A minibinder on the surface of a cupin protein

The surface covered by this 88-residue minibinder consists of the edge of a beta strand and a group of neighbouring loops rich in proline and histidine. It belongs to a quercetin dioxygenase-like cupin family protein from Pseudomonadota. The binder is mostly helical, with a short strand that pairs with the target's strand, while its third and fourth helices lie over the loops. Every structure and every change in binding described here is a prediction, not a measurement.

Target sequence: MNLALGREARTGLALVVAVAAAALLWQPWSRPWVQLAESPAGATASARPATEVKRLSCEPLADMPGKVVTTLQVDFPPNGYSPAHRHPGAVTAIVLSGQVRSQMQGLPAQTYSAGQTWFEPSRELHLFAENPSASEPARLLAVIVSDEHCGPLVIPEPAADHRH

Starting binder: MLSEEEKEKLVKEVVKILKKNEEHRKFLEKLIENPETINLQEYINFLFAFIEVAKELGYDLELDETFKVYKVFHEYVMEEHEKLKRRQ

Computed backbone of the complex, before any changes:
């Protein structure tokens, strides 16, 4: 008489287990290498508007064989944000318009206005750069001297990304 | 230290894996189509995923070697960009 409850409980348990297993299988981010291949969800979900980077030039340095100088235009929309990263060479950043707040590891954050510059030593951690204005865009040039390619001039450091 | 051939093989393997993720595949397509202008957040996310896939493949690279592998990745992007231009 009481064994009928066991059948209903087994059916209910089997459905719960099947649903849970299916949910795990339909969430590719829970798999080790798929999850490692994805963007950090926290950085994307709460992200302020991203910066846009345009390469303006990349020139070889004849007197320093194996080196190039690359000039990038970096556009910050209002509230724009650049996450933590390093560069493969030294950078001079030059603010052209608006304001950019920037922090290198080991230094206080500073706000730079048009005509002001900051320096990033080769391979040092740039914790963030941001446009502190909610209404006005900002623009800077980044001039980078690096070894011989005009391609990716950043290495991401998401573990150091401390969104404010 | 990886040889140039080993770096080329690593880049192709990593790119193959990253293409299975829709967001990274779409970013890579945009990068190949227009390598001169990039969304920095998407690029940093892609490059981070690149390092992590390389690590899962057994390549736990030091910083300087990572930059050298990124150079080979850039060469891959520019080759694909030129192929795309020739088809247009």

Each variant carries one or two swaps in the template, which is the best binder up to that point and initially the starting sequence.

Leu47 to Ile, in the binder's third helix, leaves predicted binding essentially unchanged. Leucine lies against target Pro152 and Pro156, whereas isoleucine, which branches closer to the backbone, reaches only Pro156. Elsewhere, binder Phe67 gains a contact with target Arg123 and binder Thr66 loses one with target Ile155. These small adjustments appear to balance, and the template keeps leucine.

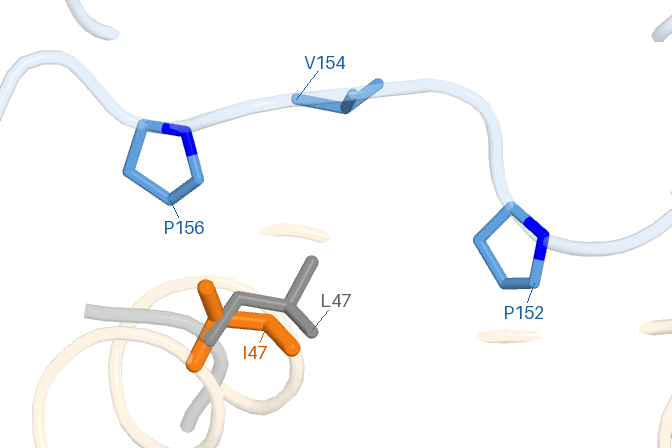
Leu47 to Ile, with the old side chain in gray, the new one in orange, and target Pro152, Val154 and Pro156 in blue. Dashes in these pictures mark polar contacts in a single prediction; the text counts only contacts that most of the models share.

Ile17 to Asp together with Ile51 to Val greatly reduces predicted binding. In the template, Ile17 of the first helix rests on target Trp33, and Ile51 of the third helix on target Pro156. The variant cannot be placed reliably on the target, so any explanation is an inference. Aspartate brings a charge to a hydrophobic contact and valine shortens the reach toward the proline; either could contribute.

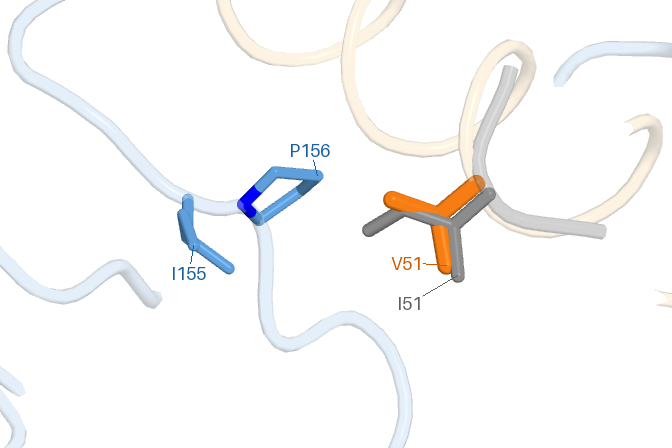
Ile51 to Val near target Ile155 and Pro156, with the variant superimposed on the template's pose.

With Phe67 to Ser alone, predicted binding is sharply reduced. The phenylalanine projects from the fourth helix to meet target His87, Pro88 and Ile155, spanning separate loops. Serine is small and polar, and the variant has no dependable modelled position on the target. The ring probably supplies buried surface that a hydroxyl group cannot replace.

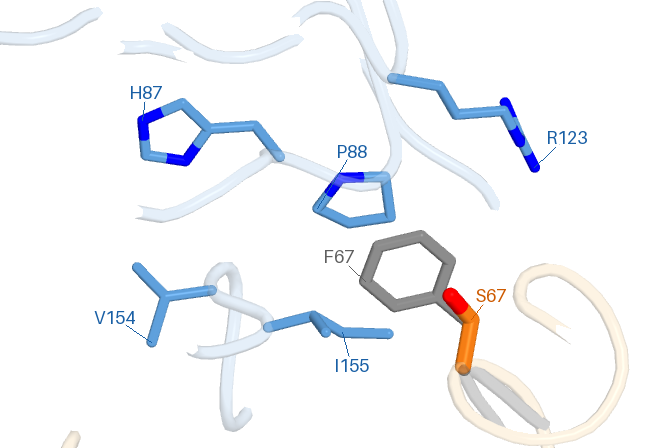
Phe67 to Ser, overlaid on the template's pose, among target His87, Pro88, Arg123, Val154 and Ile155.

Combining Leu40 to Arg with Ile51 to Tyr also reduces predicted binding by a wide margin. Leu40, at the start of the third helix, forms a backbone hydrogen bond with target Thr51 and lies against Thr51 and Val53, while binder Ile51 touches target Pro156. No trustworthy arrangement emerges for the variant. Burying arginine's charge could be costly, as could fitting tyrosine's bulk, but the two effects are not separated.

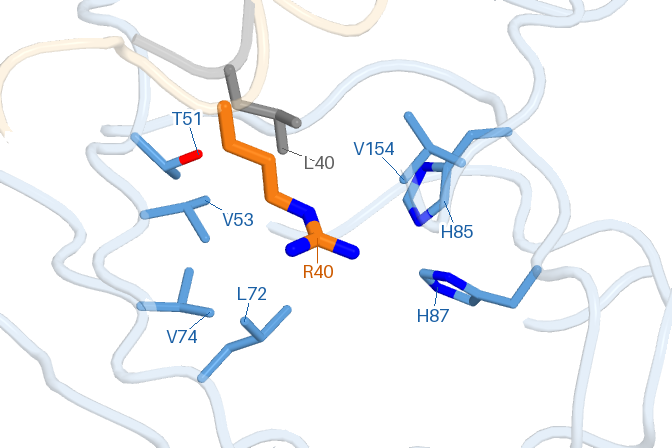
Leu40 to Arg, placed on the template's pose, with surrounding target residues including Thr51, Val53, Leu72 and His85.

For Leu18 to Phe with Asn21 to Lys, predicted binding is strongly reduced. Leu18 of the first helix contacts target Ala37, and Asn21, in the following loop, only grazes target Glu38. A lysine near that glutamate might seem attractive, yet the variant finds no well-defined placement. The larger ring may disturb local packing, though the contacts do not settle the cause.

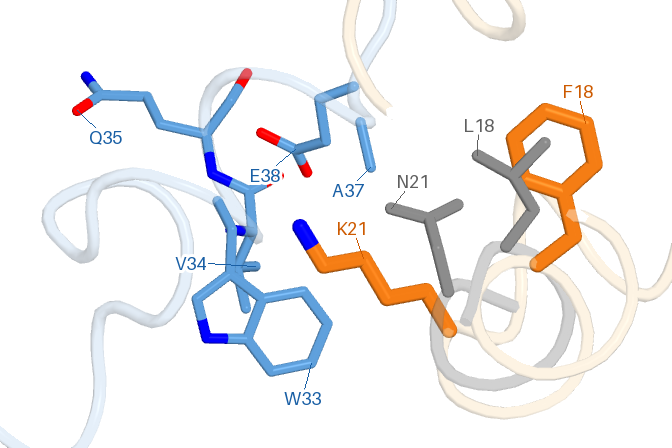
Leu18 to Phe and Asn21 to Lys, superimposed on the template's pose, near target Trp33, Ala37 and Glu38.

Glu36 to Asp improves predicted binding, and this variant becomes the template. The residue sits in the loop just before the binder's strand, where either acid forms both a backbone hydrogen bond and a salt bridge with target Arg55. Aspartate is shorter by one methylene group and may hold the same charge pair with less flexibility to lose. Nearby, binder Leu40 gains a contact with target Ser82.

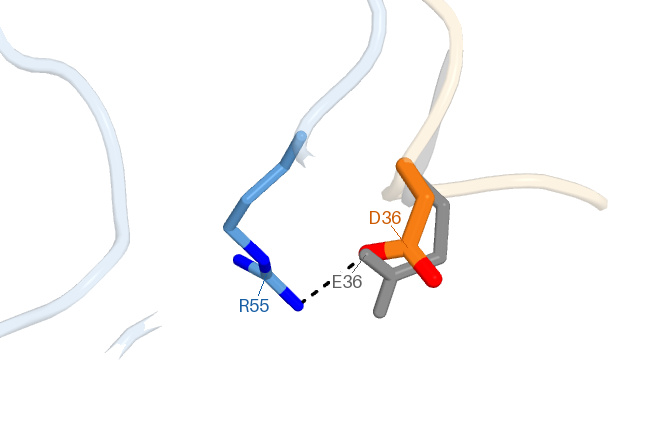
Glu36 to Asp beside target Arg55.

Predicted binding is reduced when Leu18 to Lys accompanies Asp36 to Glu. Lysine gives up the leucine's contact with target Ala37 and finds no lasting partner, while glutamate keeps the bonds to target Arg55. The binder shifts, parting its Leu40 from target Ser82 and its Leu47 from target Pro152. Undoing the favourable swap at position 36 probably accounts for at least some of the loss, leaving the lysine's share uncertain.

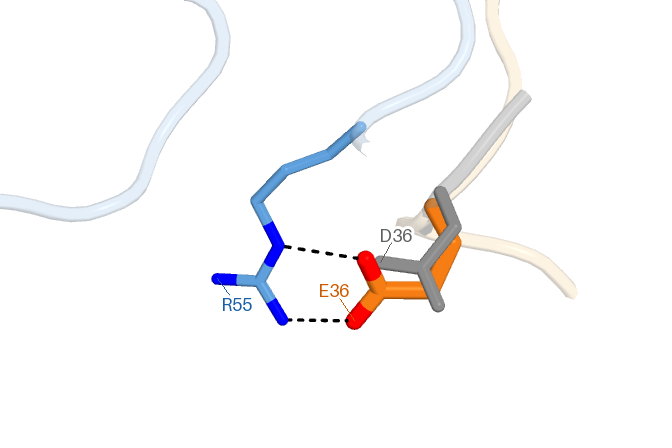
Asp36 to Glu beside target Arg55.

Gln41 to Trp, early in the third helix, reduces predicted binding. Glutamine only brushes target Ser46, Ala50, Pro83 and Arg163, whereas tryptophan settles against target Ala50, Tyr81 and Pro83. The added contact does not explain the result. One possibility is that the large ring covers polar backbone groups without replacing their hydrogen bonds to water.

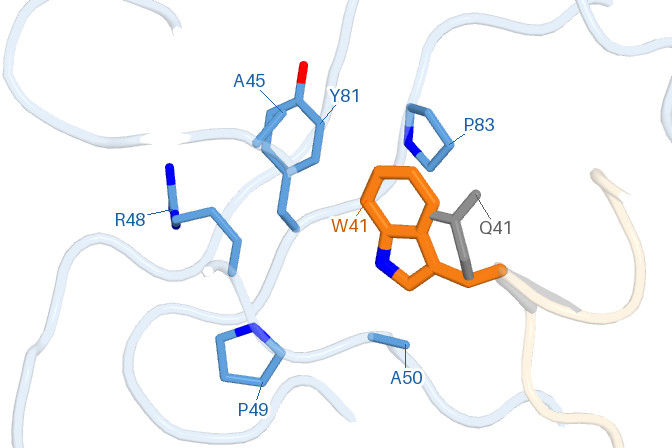
Gln41 to Trp near target Ala50, Tyr81 and Pro83, with the template overlaid on the variant's pose.

Lys71 to Arg makes no appreciable difference to predicted binding. Both side chains extend from the fourth helix to lie against target His149, and both are long and positively charged. The guanidinium group seems to offer nothing extra here, so lysine stays.

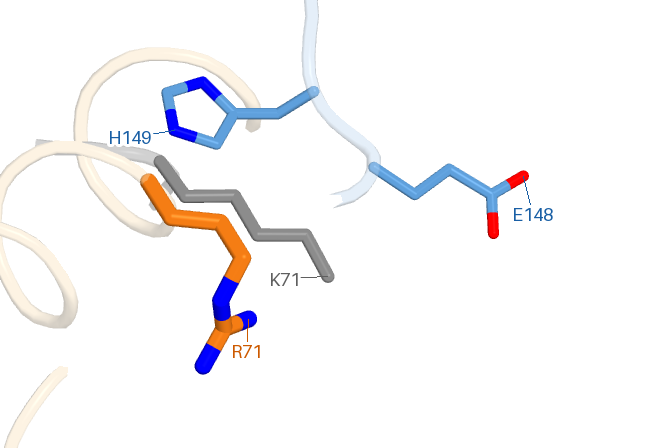
Lys71 to Arg next to target Glu148 and His149.

After Asn39 to Tyr, in the binder's short strand, predicted binding is reduced. Asparagine makes only glancing contact with target Ala50 and Thr51. Tyrosine lies against target Ala50 and Glu52, and the binder changes position. Making room for a ring beside the paired strands may compromise the fit elsewhere.

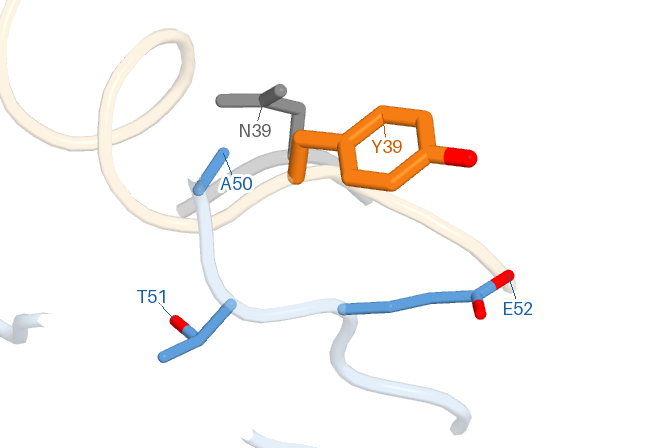
Asn39 to Tyr alongside target Ala50, Thr51 and Glu52.

The pair Gln41 to Asn and Phe67 to His reduces predicted binding. Unlike the loosely engaged glutamine, asparagine sits against target Ala50 and hydrogen-bonds to the backbone of target Thr51 and Tyr81. Histidine keeps the contact with target Pro88 but loses His87 and Ile155. As the binder moves, its Tyr70 reaches target Pro156, while its Leu40, Leu47 and Thr66 leave target Ser82, Pro152 and Ile155, respectively. A cost from losing phenylalanine would agree with the serine variant, although either swap may contribute.

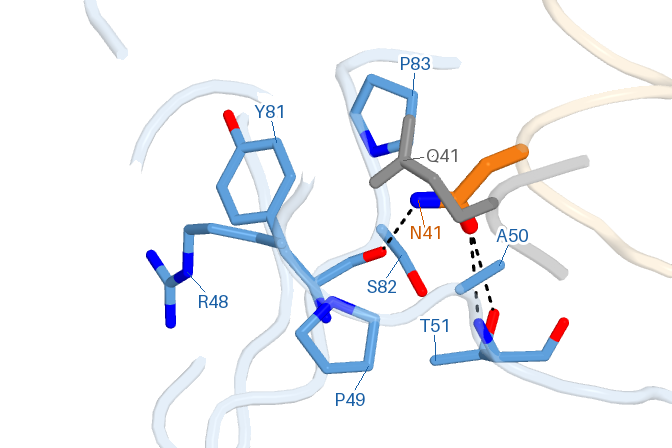
Gln41 to Asn among target residues including Ala50, Thr51, Tyr81 and Pro83.

His24 to Arg with Phe48 to Leu leaves predicted binding about where it was. His24, in the second helix, touches target Ala37 and hydrogen-bonds to its backbone; arginine has no persistent contact. In the third helix, Phe48 meets target Pro40, Pro156 and Pro158, of which leucine retains only Pro156. The binder shifts, and its Leu40, Leu47 and Leu63 lose target Ser82, Pro152 and Arg123, respectively. That so much can go with so little effect suggests that neither original side chain is essential. The template stays as it is.

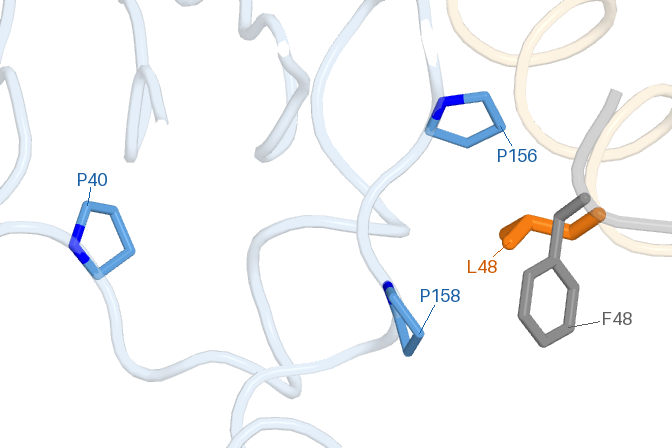
Phe48 to Leu with target Pro40, Pro156 and Pro158.

Predicted binding is effectively unchanged by Tyr70 to Thr, in the fourth helix. Tyrosine covers target Pro152 and Ile155, and threonine reaches only Ile155. The third helix adjusts: binder Leu47 trades target Pro152 for Val154, and binder Ile51 gains contact with target Pro156 as binder Phe48 loses it. The aromatic ring appears dispensable, perhaps because its neighbours compensate, but the swap is not carried forward.

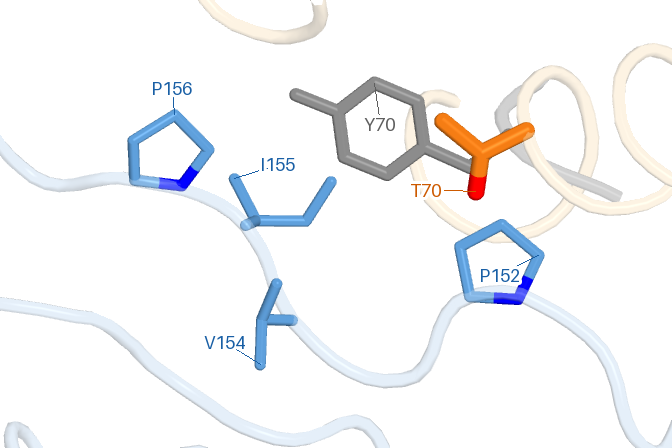
Tyr70 to Thr facing target Pro152, Val154, Ile155 and Pro156.

Phe48 to Ala together with Tyr70 to Phe improves predicted binding, and both swaps enter the template. Alanine still touches target Pro156 but gives up Pro40 and Pro158. Phe70 keeps the tyrosine's contacts with target Pro152 and Ile155, and binder Leu40 loses target Ser82. Less bulk at position 48 may let the helix sit more comfortably, and a ring without a hydroxyl may better suit the nonpolar patch facing position 70. Neither swap is tested alone, so the gain belongs to the pair.

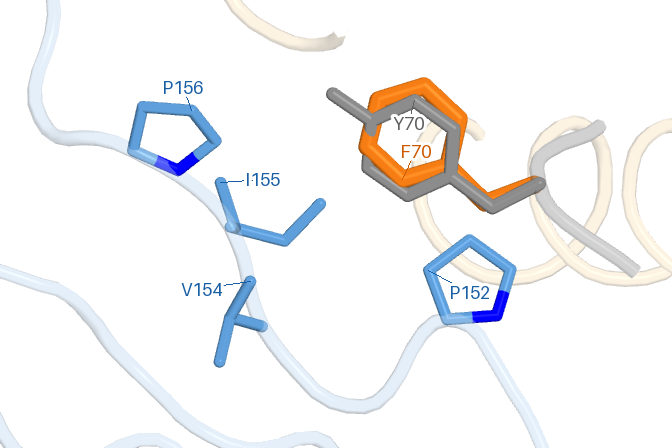
Tyr70 to Phe facing target Pro152, Val154, Ile155 and Pro156.

With Leu40 to Val and His74 to Thr, predicted binding is greatly reduced. Valine preserves the backbone hydrogen bond to target Thr51 and the contact with Val53, and also rests against Thr51. His74, in the fourth helix, lies along target Cys150, Gly151 and Pro152 and hydrogen-bonds to the Gly151 backbone. Threonine touches target His149 and Gly151 without that bond, and binder Phe70 loses target Pro152. The visible losses cluster on this loop, although a cost from the shorter valine cannot be excluded.

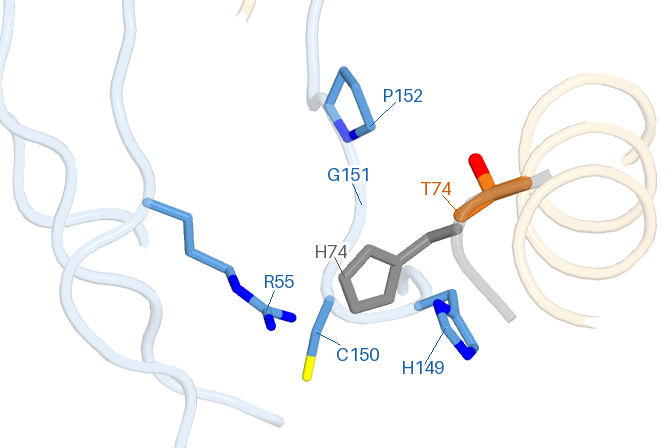
His74 to Thr with target Arg55 and the loop from His149 to Pro152.

Tyr43 to Arg plus Ile44 to Val brings a large reduction in predicted binding. These neighbours in the third helix cover nonpolar target surface, Tyr43 on Pro152 and Val154, and Ile44 on Pro83 and Pro156. The variant's position on the target is too uncertain to describe. Adding a charge while shortening the adjacent side chain plausibly spoils this hydrophobic face.

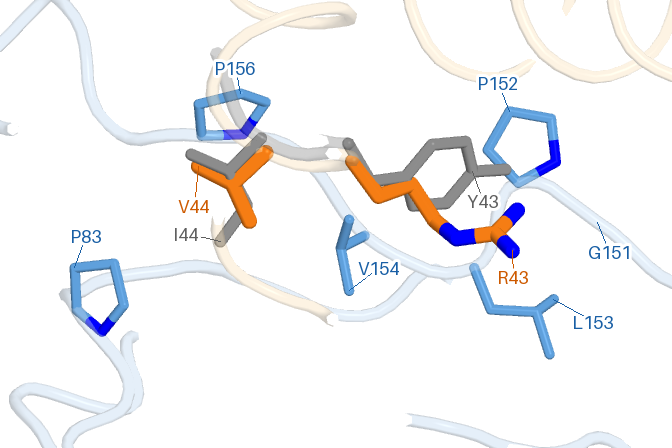
Tyr43 to Arg and Ile44 to Val, overlaid on the template's pose, near target Pro83, Pro152, Val154 and Pro156.

When Ile51 to Tyr is paired with His74 to Thr, predicted binding is again sharply reduced. Ile51 only skims target Pro156 in this template, and tyrosine makes no consistent contact. The binder shifts, and Thr74 keeps a hydrogen bond to the backbone of target Gly151 but lacks the histidine's contacts with Cys150 and Pro152. That bond is evidently not enough to rescue the variant. Each swap has also appeared in another strongly disfavoured pair, so both remain suspect.

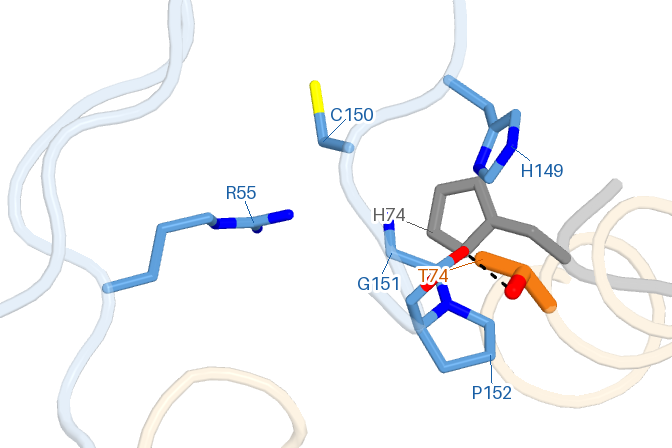
His74 to Thr near target Arg55, His149, Cys150, Gly151 and Pro152.

Ile38 to Tyr with Ile44 to Met improves predicted binding, and the template takes both. In the binder's strand, Tyr38 keeps the backbone hydrogen bond to target Val53 and adds packing against that residue. Met44 retains target Pro83 and Pro156 and also reaches His85, while binder Tyr43 loses target Val154. Methionine's longer, flexible chain may fill the space between the loops more fully, and tyrosine may reinforce the strand pairing, but their separate contributions are unknown.

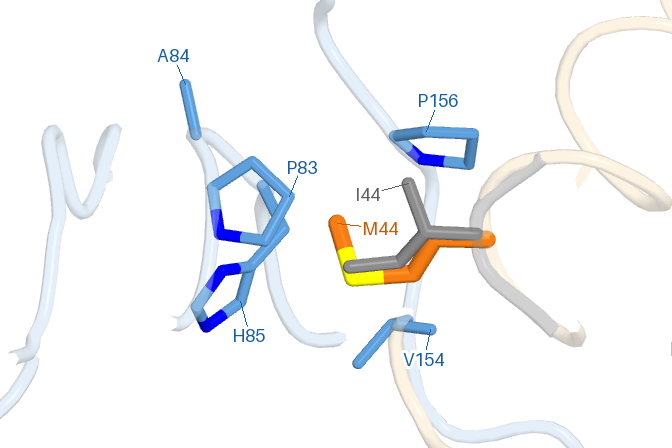
Ile44 to Met among target Pro83, Ala84, His85, Val154 and Pro156.

This variant is the best of the series. It differs from the start by Glu36 to Asp, Ile38 to Tyr, Ile44 to Met, Phe48 to Ala and Tyr70 to Phe. Its predicted binding is greatly improved over that of the starting binder, and its interface is modelled with confidence.

Final binder: MLSEEEKEKLVKEVVKILKKNEEHRKFLEKLIENPDTYNLQEYMNFLAAFIEVAKELGYDLELDETFKVFKVFHEYVMEEHEKLKRRQ

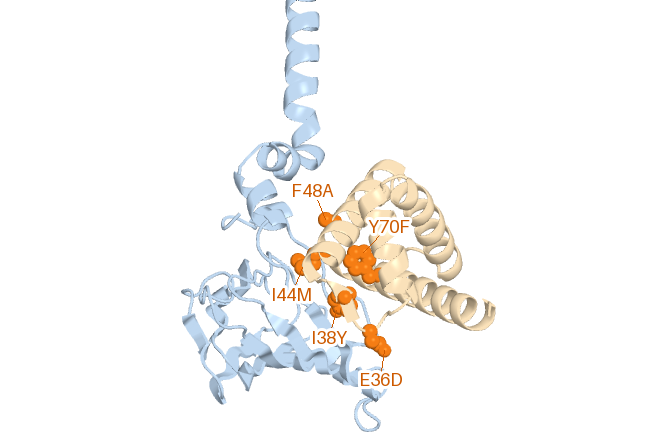
The whole final complex, with the target in pale blue, the binder in pale orange and the side chains that differ from the start as orange spheres.

For this target, the predictions favour a binder that pairs with the exposed strand and covers the adjoining loops with mainly nonpolar side chains. Binder positions 36, 38 and 40 make backbone hydrogen bonds to target Arg55, Val53 and Thr51, with aspartate preferred over glutamate for the salt bridge at 36. Over the loops, the clearest preference is for phenylalanine at binder position 67, against target His87, Pro88 and Ile155. Paired swaps support keeping binder Leu40, Tyr43 and His74, and favour Tyr38 with Met44 and a small Ala48 with Phe70. There is some latitude at binder positions 47, 70 and 71, which tolerate isoleucine, threonine and arginine, respectively.

The predictions disfavour a small polar residue at binder position 67 and large aromatic residues at 39 or 41, even though those rings add contact. With less certainty, because the swaps come in pairs, they also argue against charges at binder positions 17, 40 and 43, threonine at 74, and replacing Leu18 or Ile51.